Reading the interface of a minibinder against a MarR-type protein

The starting design was a 71-residue helical minibinder, modelled with its first helix lying across a MarR-type helix-turn-helix domain-containing protein from Secundilactobacillus. All structures and effects described here came from computational prediction, and none was confirmed by experiment.

Target sequence: MDKDNHSAAALIHQINSRDTAYINKQFRALNLNSEQGRVISYVARHPQCKQRDVAHFLNRQEASVTNLVKGLAKRDLLSREVPEDNERTKLLSLTEEGETMVVKIDAAFDRLQAFVDGTLKDDERTTLEQLLEKVNTVSFDD

Starting binder sequence: SKEEEIEEAVAVAGKKFAYRVMRLYAEYRRKLKRSGGRDAERLKREFLRQVAEAFEEISRELAEKIEEILQ

Structure prediction before any mutation:
């Protein structure tokens, strides 16, 4: 039978697609799209980060990220600050409402992790993580 | 159960506090760097005051949440 449908690469793709769909459903329940959720999570872990850092994280041009950041600021989920030393760089941090939101986002990721961990014994999980890290060292730059 | 609800409320409050302190620390570090080390004692005291204030605020919110759960 089709060995490609059961290969490690095919399984990794299937699991990524399933997990992404689950997380996107959780984001929609929070009235967030996928990029908004990723930005909130990034800023929570990198307070006072630059808007260009978010652009690099999303693999997008800084100009294209401006509207995304403005939308989150309009929702009072993050704040944009120009440093007092009059730098042109805007710094991003979560508001208090943004801090509350990231806790909900974390809960969604925690539930996904608990589902995965519940299917594996501790030694199986450790082995799988090591093997996935090894596979993840492959670059397709060529 | 009410125990599960209280455990969840405590976990949420703890995470909220952790994220708040990370933000406050980043703000403190930026101010300290911009001052070139001047005002170090004043900036430290301001940061510590903000941490204490955040703890009181979040603890009050947690207590209110627990009161709701117990009703």
């Amino acid at each position: 039978m089709d060995k490609d449908n059961h290969s490690a690469a095919a399984l990794i793709h299937q699991i990524n697609s399933r997990d992404t769909a689950y997380i996107n459903k959780q984001f929609r329940a929070l009235n967030l799209n996928s990029e908004q959720g990723r930005v909130i999570s990034y800023v929570a872990r990198h307070p006072q980060c630059k808007q260009r850092d978010v652009a690099h994280f999303l693999n997008r041009q800084e100009a294209s990220v401006t509207n995304l950041v403005k939308g989150l600021a309009k929702r009072d989920l993050l704040s944009r600050e120009v440093p007092e030393d009059n730098e042109r760089t805007k710094l991003l941090s979560l508001t208090e409402e943004g801090e509350t939101m990231v806790v909900k986002i974390d809960a969604a990721f925690d539930r996904l992790q608990a589902f995965v961990d519940g299917t594996l014994k501790d030694d199986e999980r450790t082995t799988l993580e090591q093997l996935l890290e090894k596979v993840n060292t492959v670059s397709f730059d060529d | 159960s009410k125990e599960e609800e209280i455990e969840e409320a405590v976990a949420v409050a703890g995470k909220k506090f952790a994220y708040r302190v990370m933000r406050l620390y980043a703000e403190y570090r930026r101010k300290l760097k911009r001052s070139g080390g001047r005002d170090a004692e004043r900036l430290k005291r301001e940061f510590l005051r903000q941490v204490a204030e955040a703890f009181e605020e979040i603890s009050r919110e947690l207590a209110e949440k627990i009161e709701e759960i117990l009703q």

Near one end of the interface, the binder's Val12 and Lys15 rested against the target's Val103, and Lys15 formed a salt bridge with Asp110. The binder's Tyr19 lay among the target's Ala44, Val102, Val103 and Asp106, hydrogen bonding to Arg45 and Asp106. The binder's Arg20 and Arg23 both paired with the target's Glu99. Further along, its Met22, Ala26 and Glu27 covered the target's stretch from Arg45 to Gln48, while Arg30 reached the target's Gln48 and Leu91, and Arg34 its Glu84.

Each mutant was made from the running best, initially this design, and compared with it. Substitutions always refer to binder residues.

Mutant 1. Tyr19→Trp came out far behind in the prediction. The tyrosine had done two jobs, laying its ring against the target's Ala44, Val102 and Val103 while hydrogen bonding to Arg45 and Asp106. The mutant could not be placed reliably on the target, so its new contacts were unknown. Tryptophan is bulkier and lacks the hydroxyl, which suggested that being aromatic was not enough to suit this site.

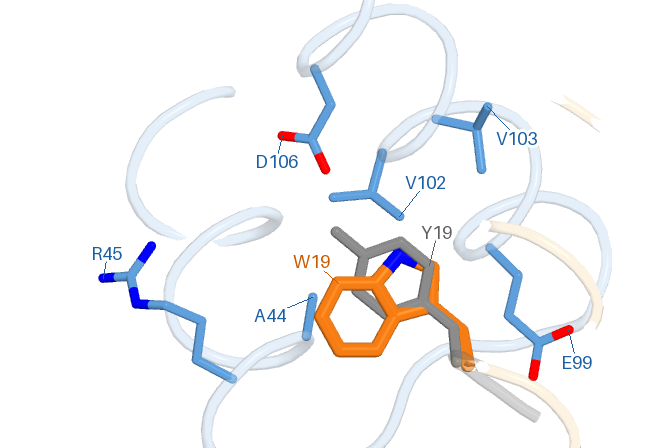
Tyr19→Trp beside the target's Ala44, Arg45, Val102, Val103 and Asp106, with the old side chain in gray, the new one in orange and target residues in blue. Only one of the repeated predictions is pictured each time, with dashes for its possible hydrogen bonds; the text follows the consensus of the predictions, so the two can differ.

Mutant 2. Lys15→Arg with Ala26→Phe gave a poorer predicted binder, with no dependable placement. Lys15 had touched the target's Val103 and paired with Asp110, and Ala26 had sat against Pro47 and Gln48. Arginine keeps the positive charge but has a broader tip, while phenylalanine needs much more room than alanine. Either could have disturbed the fit.

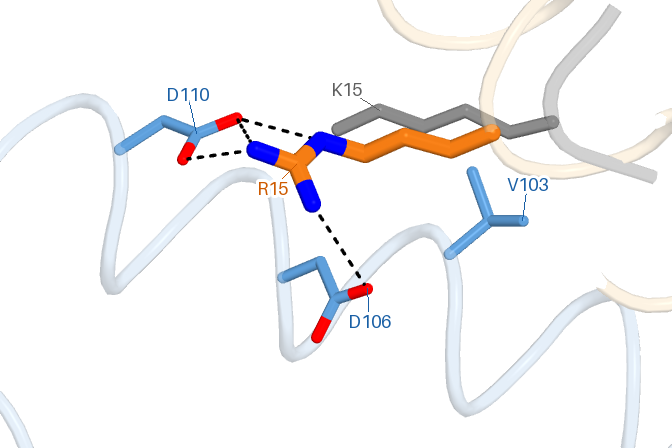
Lys15→Arg with the target's Val103, Asp106 and Asp110.

Mutant 3. For Arg20→Tyr with Arg30→Asn, the predicted effect was strongly negative, and the binding mode became uncertain. Arg20 had lain against the target's Glu96 and Glu99, forming a salt bridge with the latter. Arg30 had hydrogen bonded to Gln48 and touched Leu91. Tyrosine cannot replace the charge and asparagine has much less reach, but this pair alone could not show which mattered.

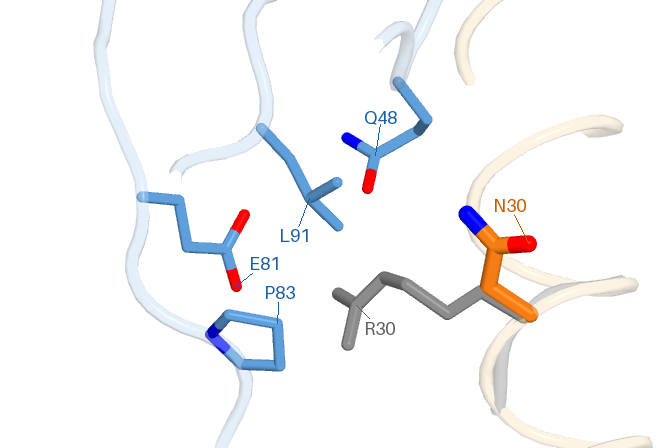
Arg30→Asn, overlaid on the earlier design's pose, near the target's Gln48, Glu81, Pro83 and Leu91.

Mutant 4. Tyr19→Trp together with Arg34→Asn was computed to be highly unfavorable. No trustworthy complex emerged. Besides altering the tyrosine site, the pair removed the charge that had linked Arg34 to the target's Glu84. Since the tryptophan had caused a large loss by itself, little could be learned about the asparagine.

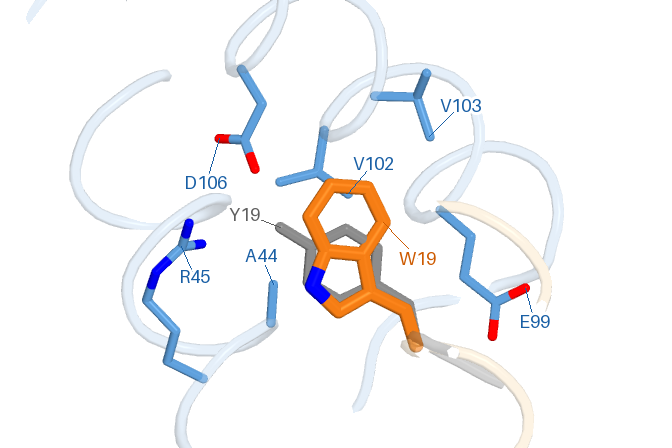
Tyr19→Trp among the target's Ala44, Arg45, Glu99, Val102, Val103 and Asp106.

Mutant 5. Tyr19→Lys and Arg23→Tyr were together expected to reduce affinity sharply. Arg23 had formed a salt bridge with the target's Glu99 and a hydrogen bond to the backbone of Leu94. The mutant's position was unresolved, but it had given up both that arginine and the broad ring at position 19. A flexible lysine would probably cover the target's valines poorly, though the blame could not be divided.

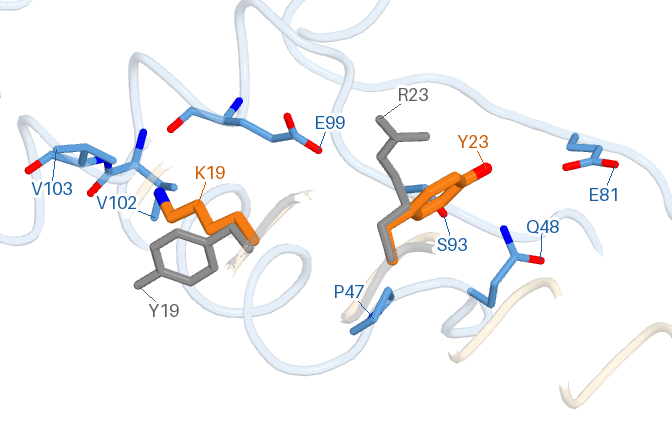
Tyr19→Lys and Arg23→Tyr, superimposed on the earlier pose, with target residues including Pro47, Ser93, Glu99, Val102 and Val103.

Mutant 6. Arg23→Phe came out behind in the prediction, and its docking was unreliable. Arginine's charged tip can donate hydrogen bonds in several directions, which suited a spot between the target's Glu99 and the Leu94 backbone. Phenylalanine can serve neither partner. This single substitution suggested that the site called for polar interactions that bulk could not replace.

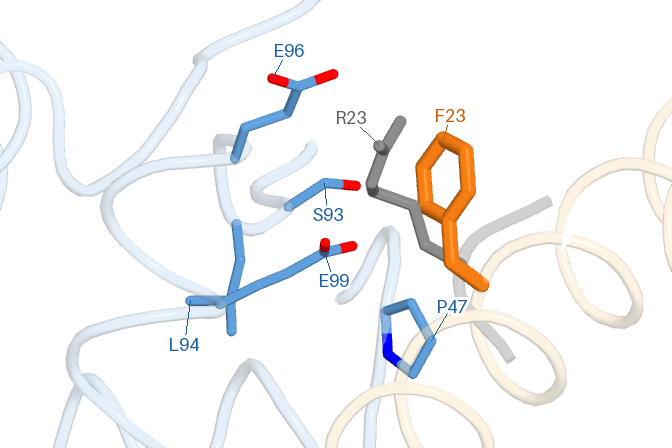
Arg23→Phe near the target's Pro47, Ser93, Leu94, Glu96 and Glu99.

Mutant 7. Combining Lys15→Glu, Arg20→Ala and Glu27→Gln produced a much poorer predicted binder, without a credible placement. Lys15 and Arg20 had paired with the target's Asp110 and Glu99, respectively, and Glu27 had touched Gln48. Reversing one positive charge and deleting another plausibly spoiled the match to this acidic surface, although no individual effect was isolated.

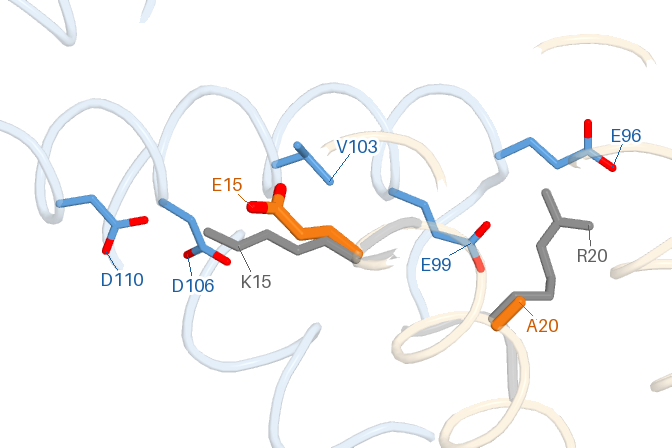
Lys15→Glu and Arg20→Ala, overlaid on the earlier pose, facing the target's Glu96, Glu99, Asp106 and Asp110.

Mutant 8. The predicted effect of Arg23→Phe, Arg30→Ala and Arg34→Ser was large and negative. These arginines had tied the helix to the target's Glu99, Leu94, Gln48 and Glu84, and without them no clear binding mode was found. The loss exceeded that of Arg23→Phe alone, hinting that Arg30, Arg34 or both had also helped hold the binder.

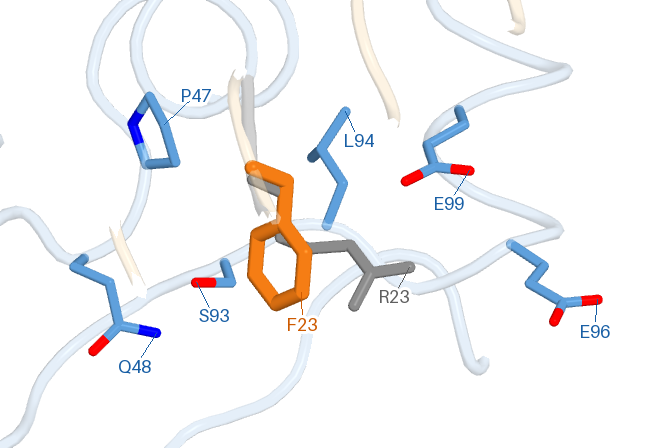
Arg23→Phe, superimposed on the earlier pose, with the target's Pro47, Gln48, Ser93, Leu94, Glu96 and Glu99.

Mutant 9. Arg20→Tyr, this time alone, came out far behind in the prediction. The binder again lacked a reliable position. The target's Glu96 and Glu99 had offered arginine a negatively charged patch, for which a neutral ring was apparently a poor match. This substitution was enough to account for mutant 3, leaving the effect of Arg30→Asn open.

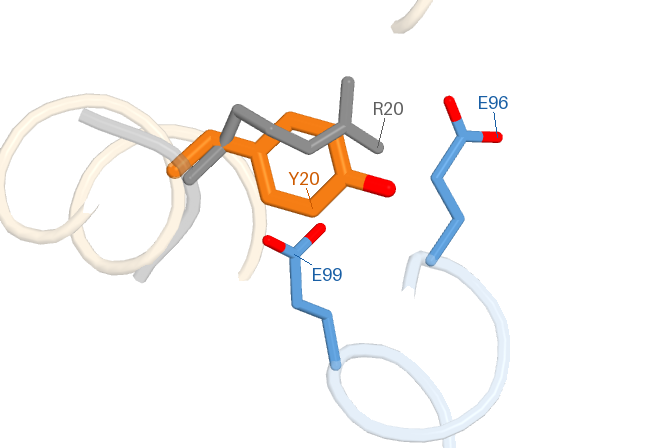
Arg20→Tyr, overlaid on the earlier pose, beside the target's Glu96 and Glu99.

Mutant 10. Tyr19→Trp with Arg34→Asp was expected to reduce affinity greatly, and the complex was poorly defined. Aspartate put a negative charge where arginine had paired with the target's Glu84, which could cause repulsion. As in mutant 4, however, the tryptophan masked whatever position 34 contributed.

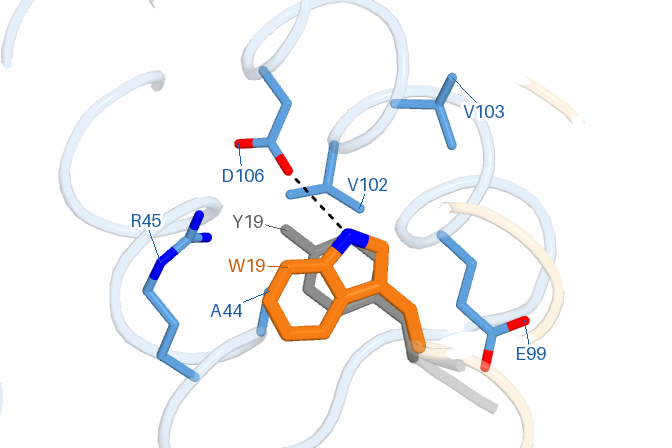
Tyr19→Trp with the target's Ala44, Arg45, Glu99, Val102, Val103 and Asp106 around it.

Mutant 11. Glu57→Ile was computed to be essentially neutral and was not kept. Glu57, on the binder's second helix, had sat near the target's like-charged Glu96, whereas isoleucine made no lasting contact with the target. Removing the apparent repulsion brought no clear gain, perhaps because it had been weak to begin with.

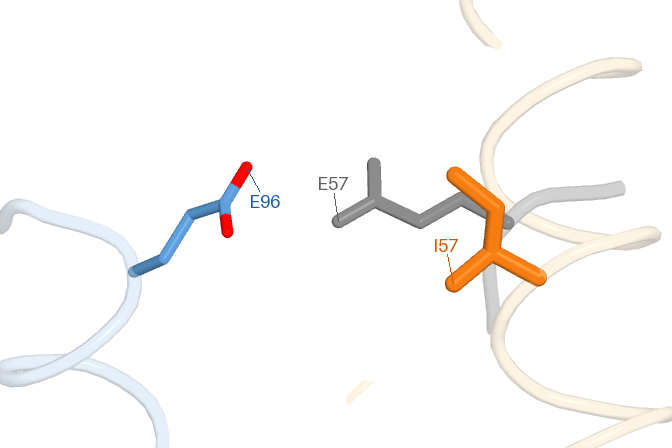
Glu57→Ile near the target's Glu96.

Mutant 12. Lys16→Leu came out ahead in the prediction. The lysine had only grazed the target's Thr100 and Val103, while leucine settled against Glu99 and Val103. A branched nonpolar side chain probably covered the valine and the carbon portion of the glutamate better. Even on an acidic face, a lysine with no salt bridge could usefully be replaced. This mutant became the running best.

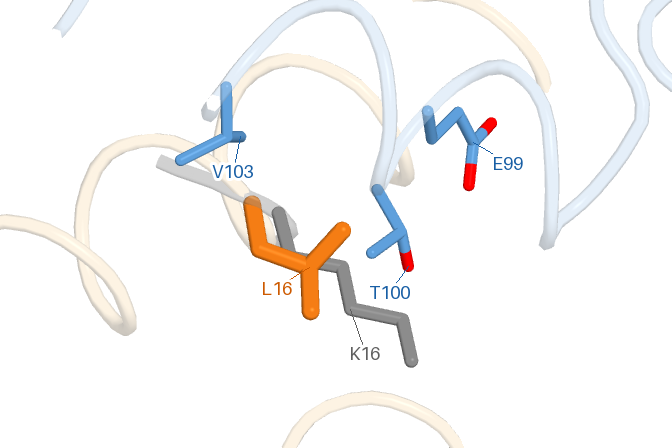
Lys16→Leu against the target's Glu99, Thr100 and Val103.

Mutant 13. Leu16→Lys with Glu27→Gln was a poorer predicted binder, so Leu16 and Glu27 stayed. The restored lysine once more just brushed the target's Thr100 and Val103, and position 27 touched Gln48 only lightly with either side chain. Elsewhere, the binder's Arg30 lost a salt bridge to the target's Glu81 and gained contact with Leu91. Given mutant 12, losing the leucine was the simplest explanation.

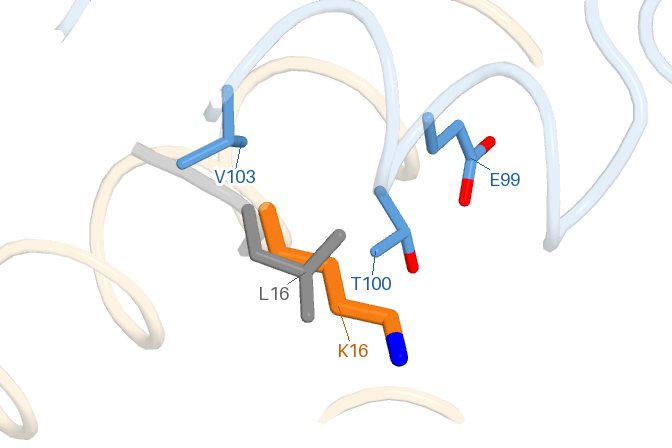
Leu16→Lys beside the target's Glu99, Thr100 and Val103.

Mutant 14. Val12→Ala, Ala18→Met and Tyr28→Phe together had a positive predicted effect. Alanine kept only a faint contact with the target's Val103, and positions 18 and 28 made no steady target contact before or after. The binder's Lys15 did gain a salt bridge with the target's Asp106. The helix may have been seated or stabilized differently, but the contacts did not single out a responsible substitution. All three were carried forward in the running best.

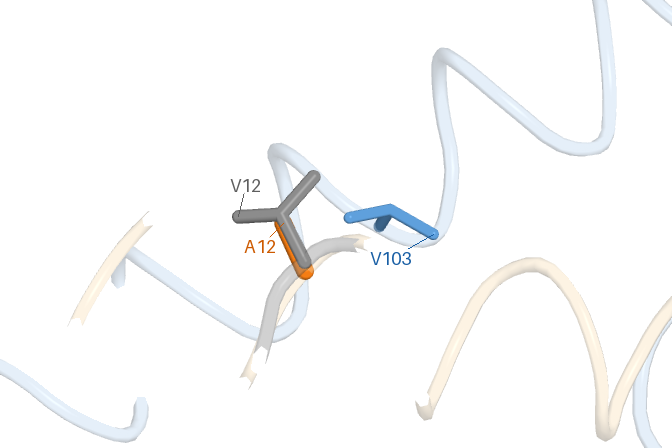
Val12→Ala next to the target's Val103.

Mutant 15. Arg20→Phe was computed to be very unfavorable, leaving no convincing placement. In the running best, Arg20 had formed salt bridges with both Glu96 and Glu99 of the target. Phenylalanine fared badly just as tyrosine had, supporting the inference that this position needed a positive charge within reach of the glutamates.

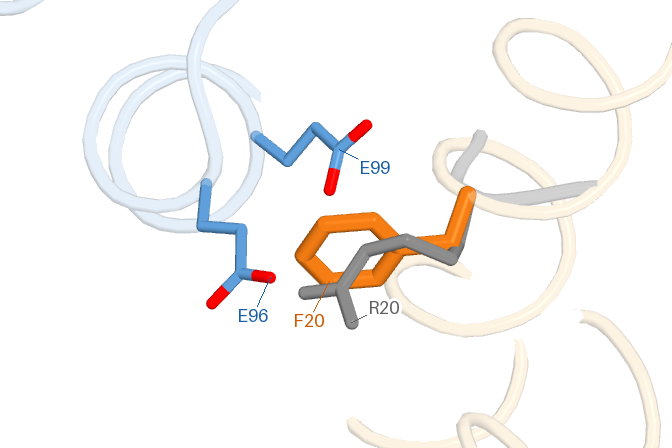
Arg20→Phe, superimposed on the earlier pose, facing the target's Glu96 and Glu99.

Mutant 16. Gly14→Lys with Arg30→Gln was expected to enhance affinity. Position 14 stayed clear of the target, though replacing glycine generally steadies a helix. Gln30 gave up the arginine's hydrogen bond to the target's Gln48 but lay against both Gln48 and Leu91, and the binder's Arg34 gained a salt bridge with the target's Glu81. A steadier helix or a better fit at this end could have explained the gain. Both substitutions entered the running best.

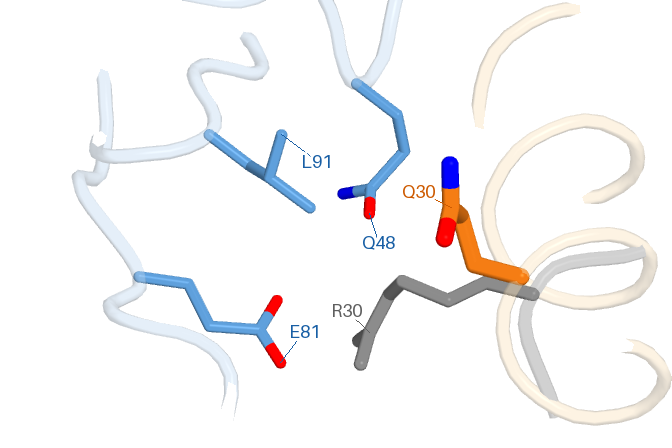
Arg30→Gln with the target's Gln48, Glu81 and Leu91.

Mutant 17. Phe55→Tyr left the prediction about level, and the running best was unchanged. Neither ring at this second-helix position made sustained contact with the target, so the added hydroxyl apparently had little to offer the interface.

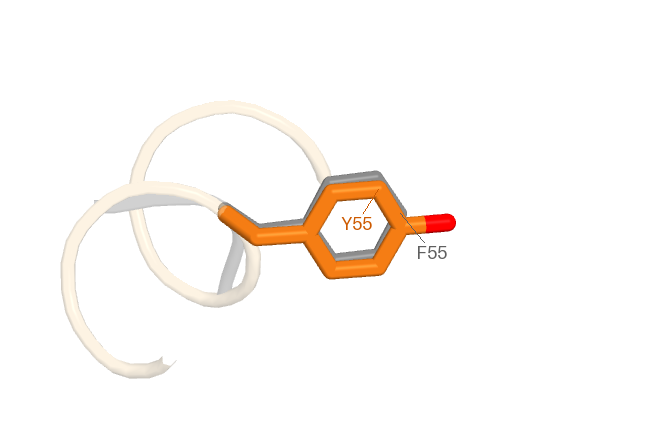
Phe55→Tyr, with no target residue close enough to be drawn.

Mutant 18. Ala12→Met, Tyr19→Gln and Arg23→Met made a far poorer predicted binder, whose position could not be established. Ala12 had barely reached the target's Val103, but Tyr19 had filled the site around Val102 and Asp106, and Arg23 had engaged Ser93, Leu94 and Glu99. Glutamine lacks the ring and methionine the charge. The result agreed with earlier losses at positions 19 and 23, without separating the three substitutions.

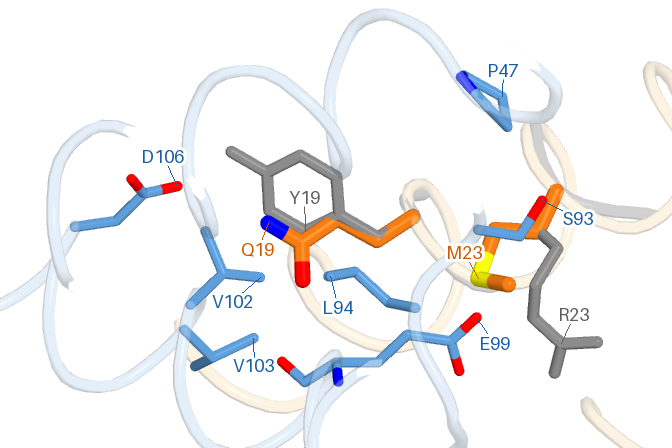
Tyr19→Gln and Arg23→Met, overlaid on the earlier pose, with target residues including Ser93, Leu94, Glu99, Val102, Val103 and Asp106.

Mutant 19. For Lys15→Met, the predicted effect was strongly negative, and no reliable complex was obtained. The lysine had rested against the target's Val103 while pairing with Asp106. Methionine offers a similar length without the charge, so the salt bridge was probably the important loss. The contrast with Lys16→Leu was instructive: of two neighboring lysines, only the one without an acidic partner gave way to a nonpolar residue with a predicted benefit.

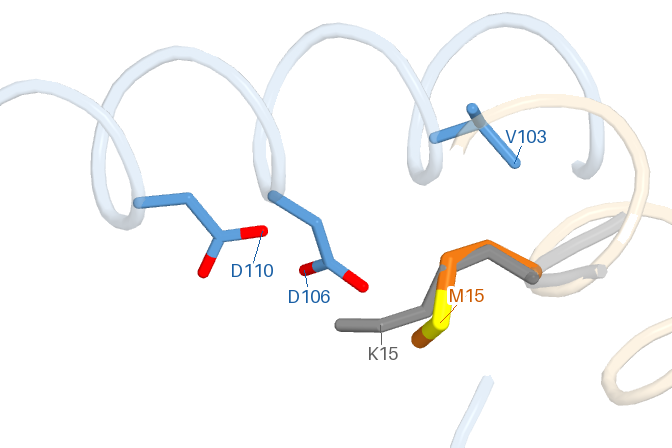
Lys15→Met, superimposed on the earlier pose, near the target's Val103, Asp106 and Asp110.

The best design overall was mutant 16, which carried Val12→Ala, Gly14→Lys, Lys16→Leu, Ala18→Met, Tyr28→Phe and Arg30→Gln. It came out far ahead of the starting design in the prediction, with a confidently modelled interface.

Final binder sequence: SKEEEIEEAVAAAKKLFMYRVMRLYAEFRQKLKRSGGRDAERLKREFLRQVAEAFEEISRELAEKIEEILQ

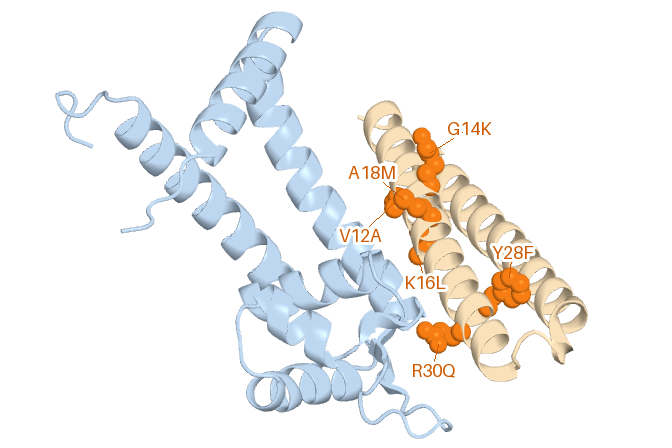
The whole final complex, with the target in pale blue, the binder in pale orange and the side chains that differ from the start as orange spheres.

For this target, the predictions favored a helix that set positive charges against acidic residues and covered the nonpolar patch around Val103. The interface rested on the binder's Lys15, paired with the target's Asp106; Tyr19, with its ring against Ala44, Val102 and Val103 and hydrogen bonds to Arg45 and Asp106; Arg20, between Glu96 and Glu99; and Arg23, linking Glu99 to the Leu94 backbone. Leucine at binder position 16 was the only gain traced to a single substitution.

Toward the far end, the favored design had Ala26 against the target's Pro47, Gln30 against Gln48 and Leu91, and Arg34 paired with Glu81, though none of these positions was tested alone. The predictions argued against tryptophan at binder position 19, aromatic rings at 20 or 23, and removing the charge at 15, and they showed no clear benefit from the substitutions tried at 55 and 57.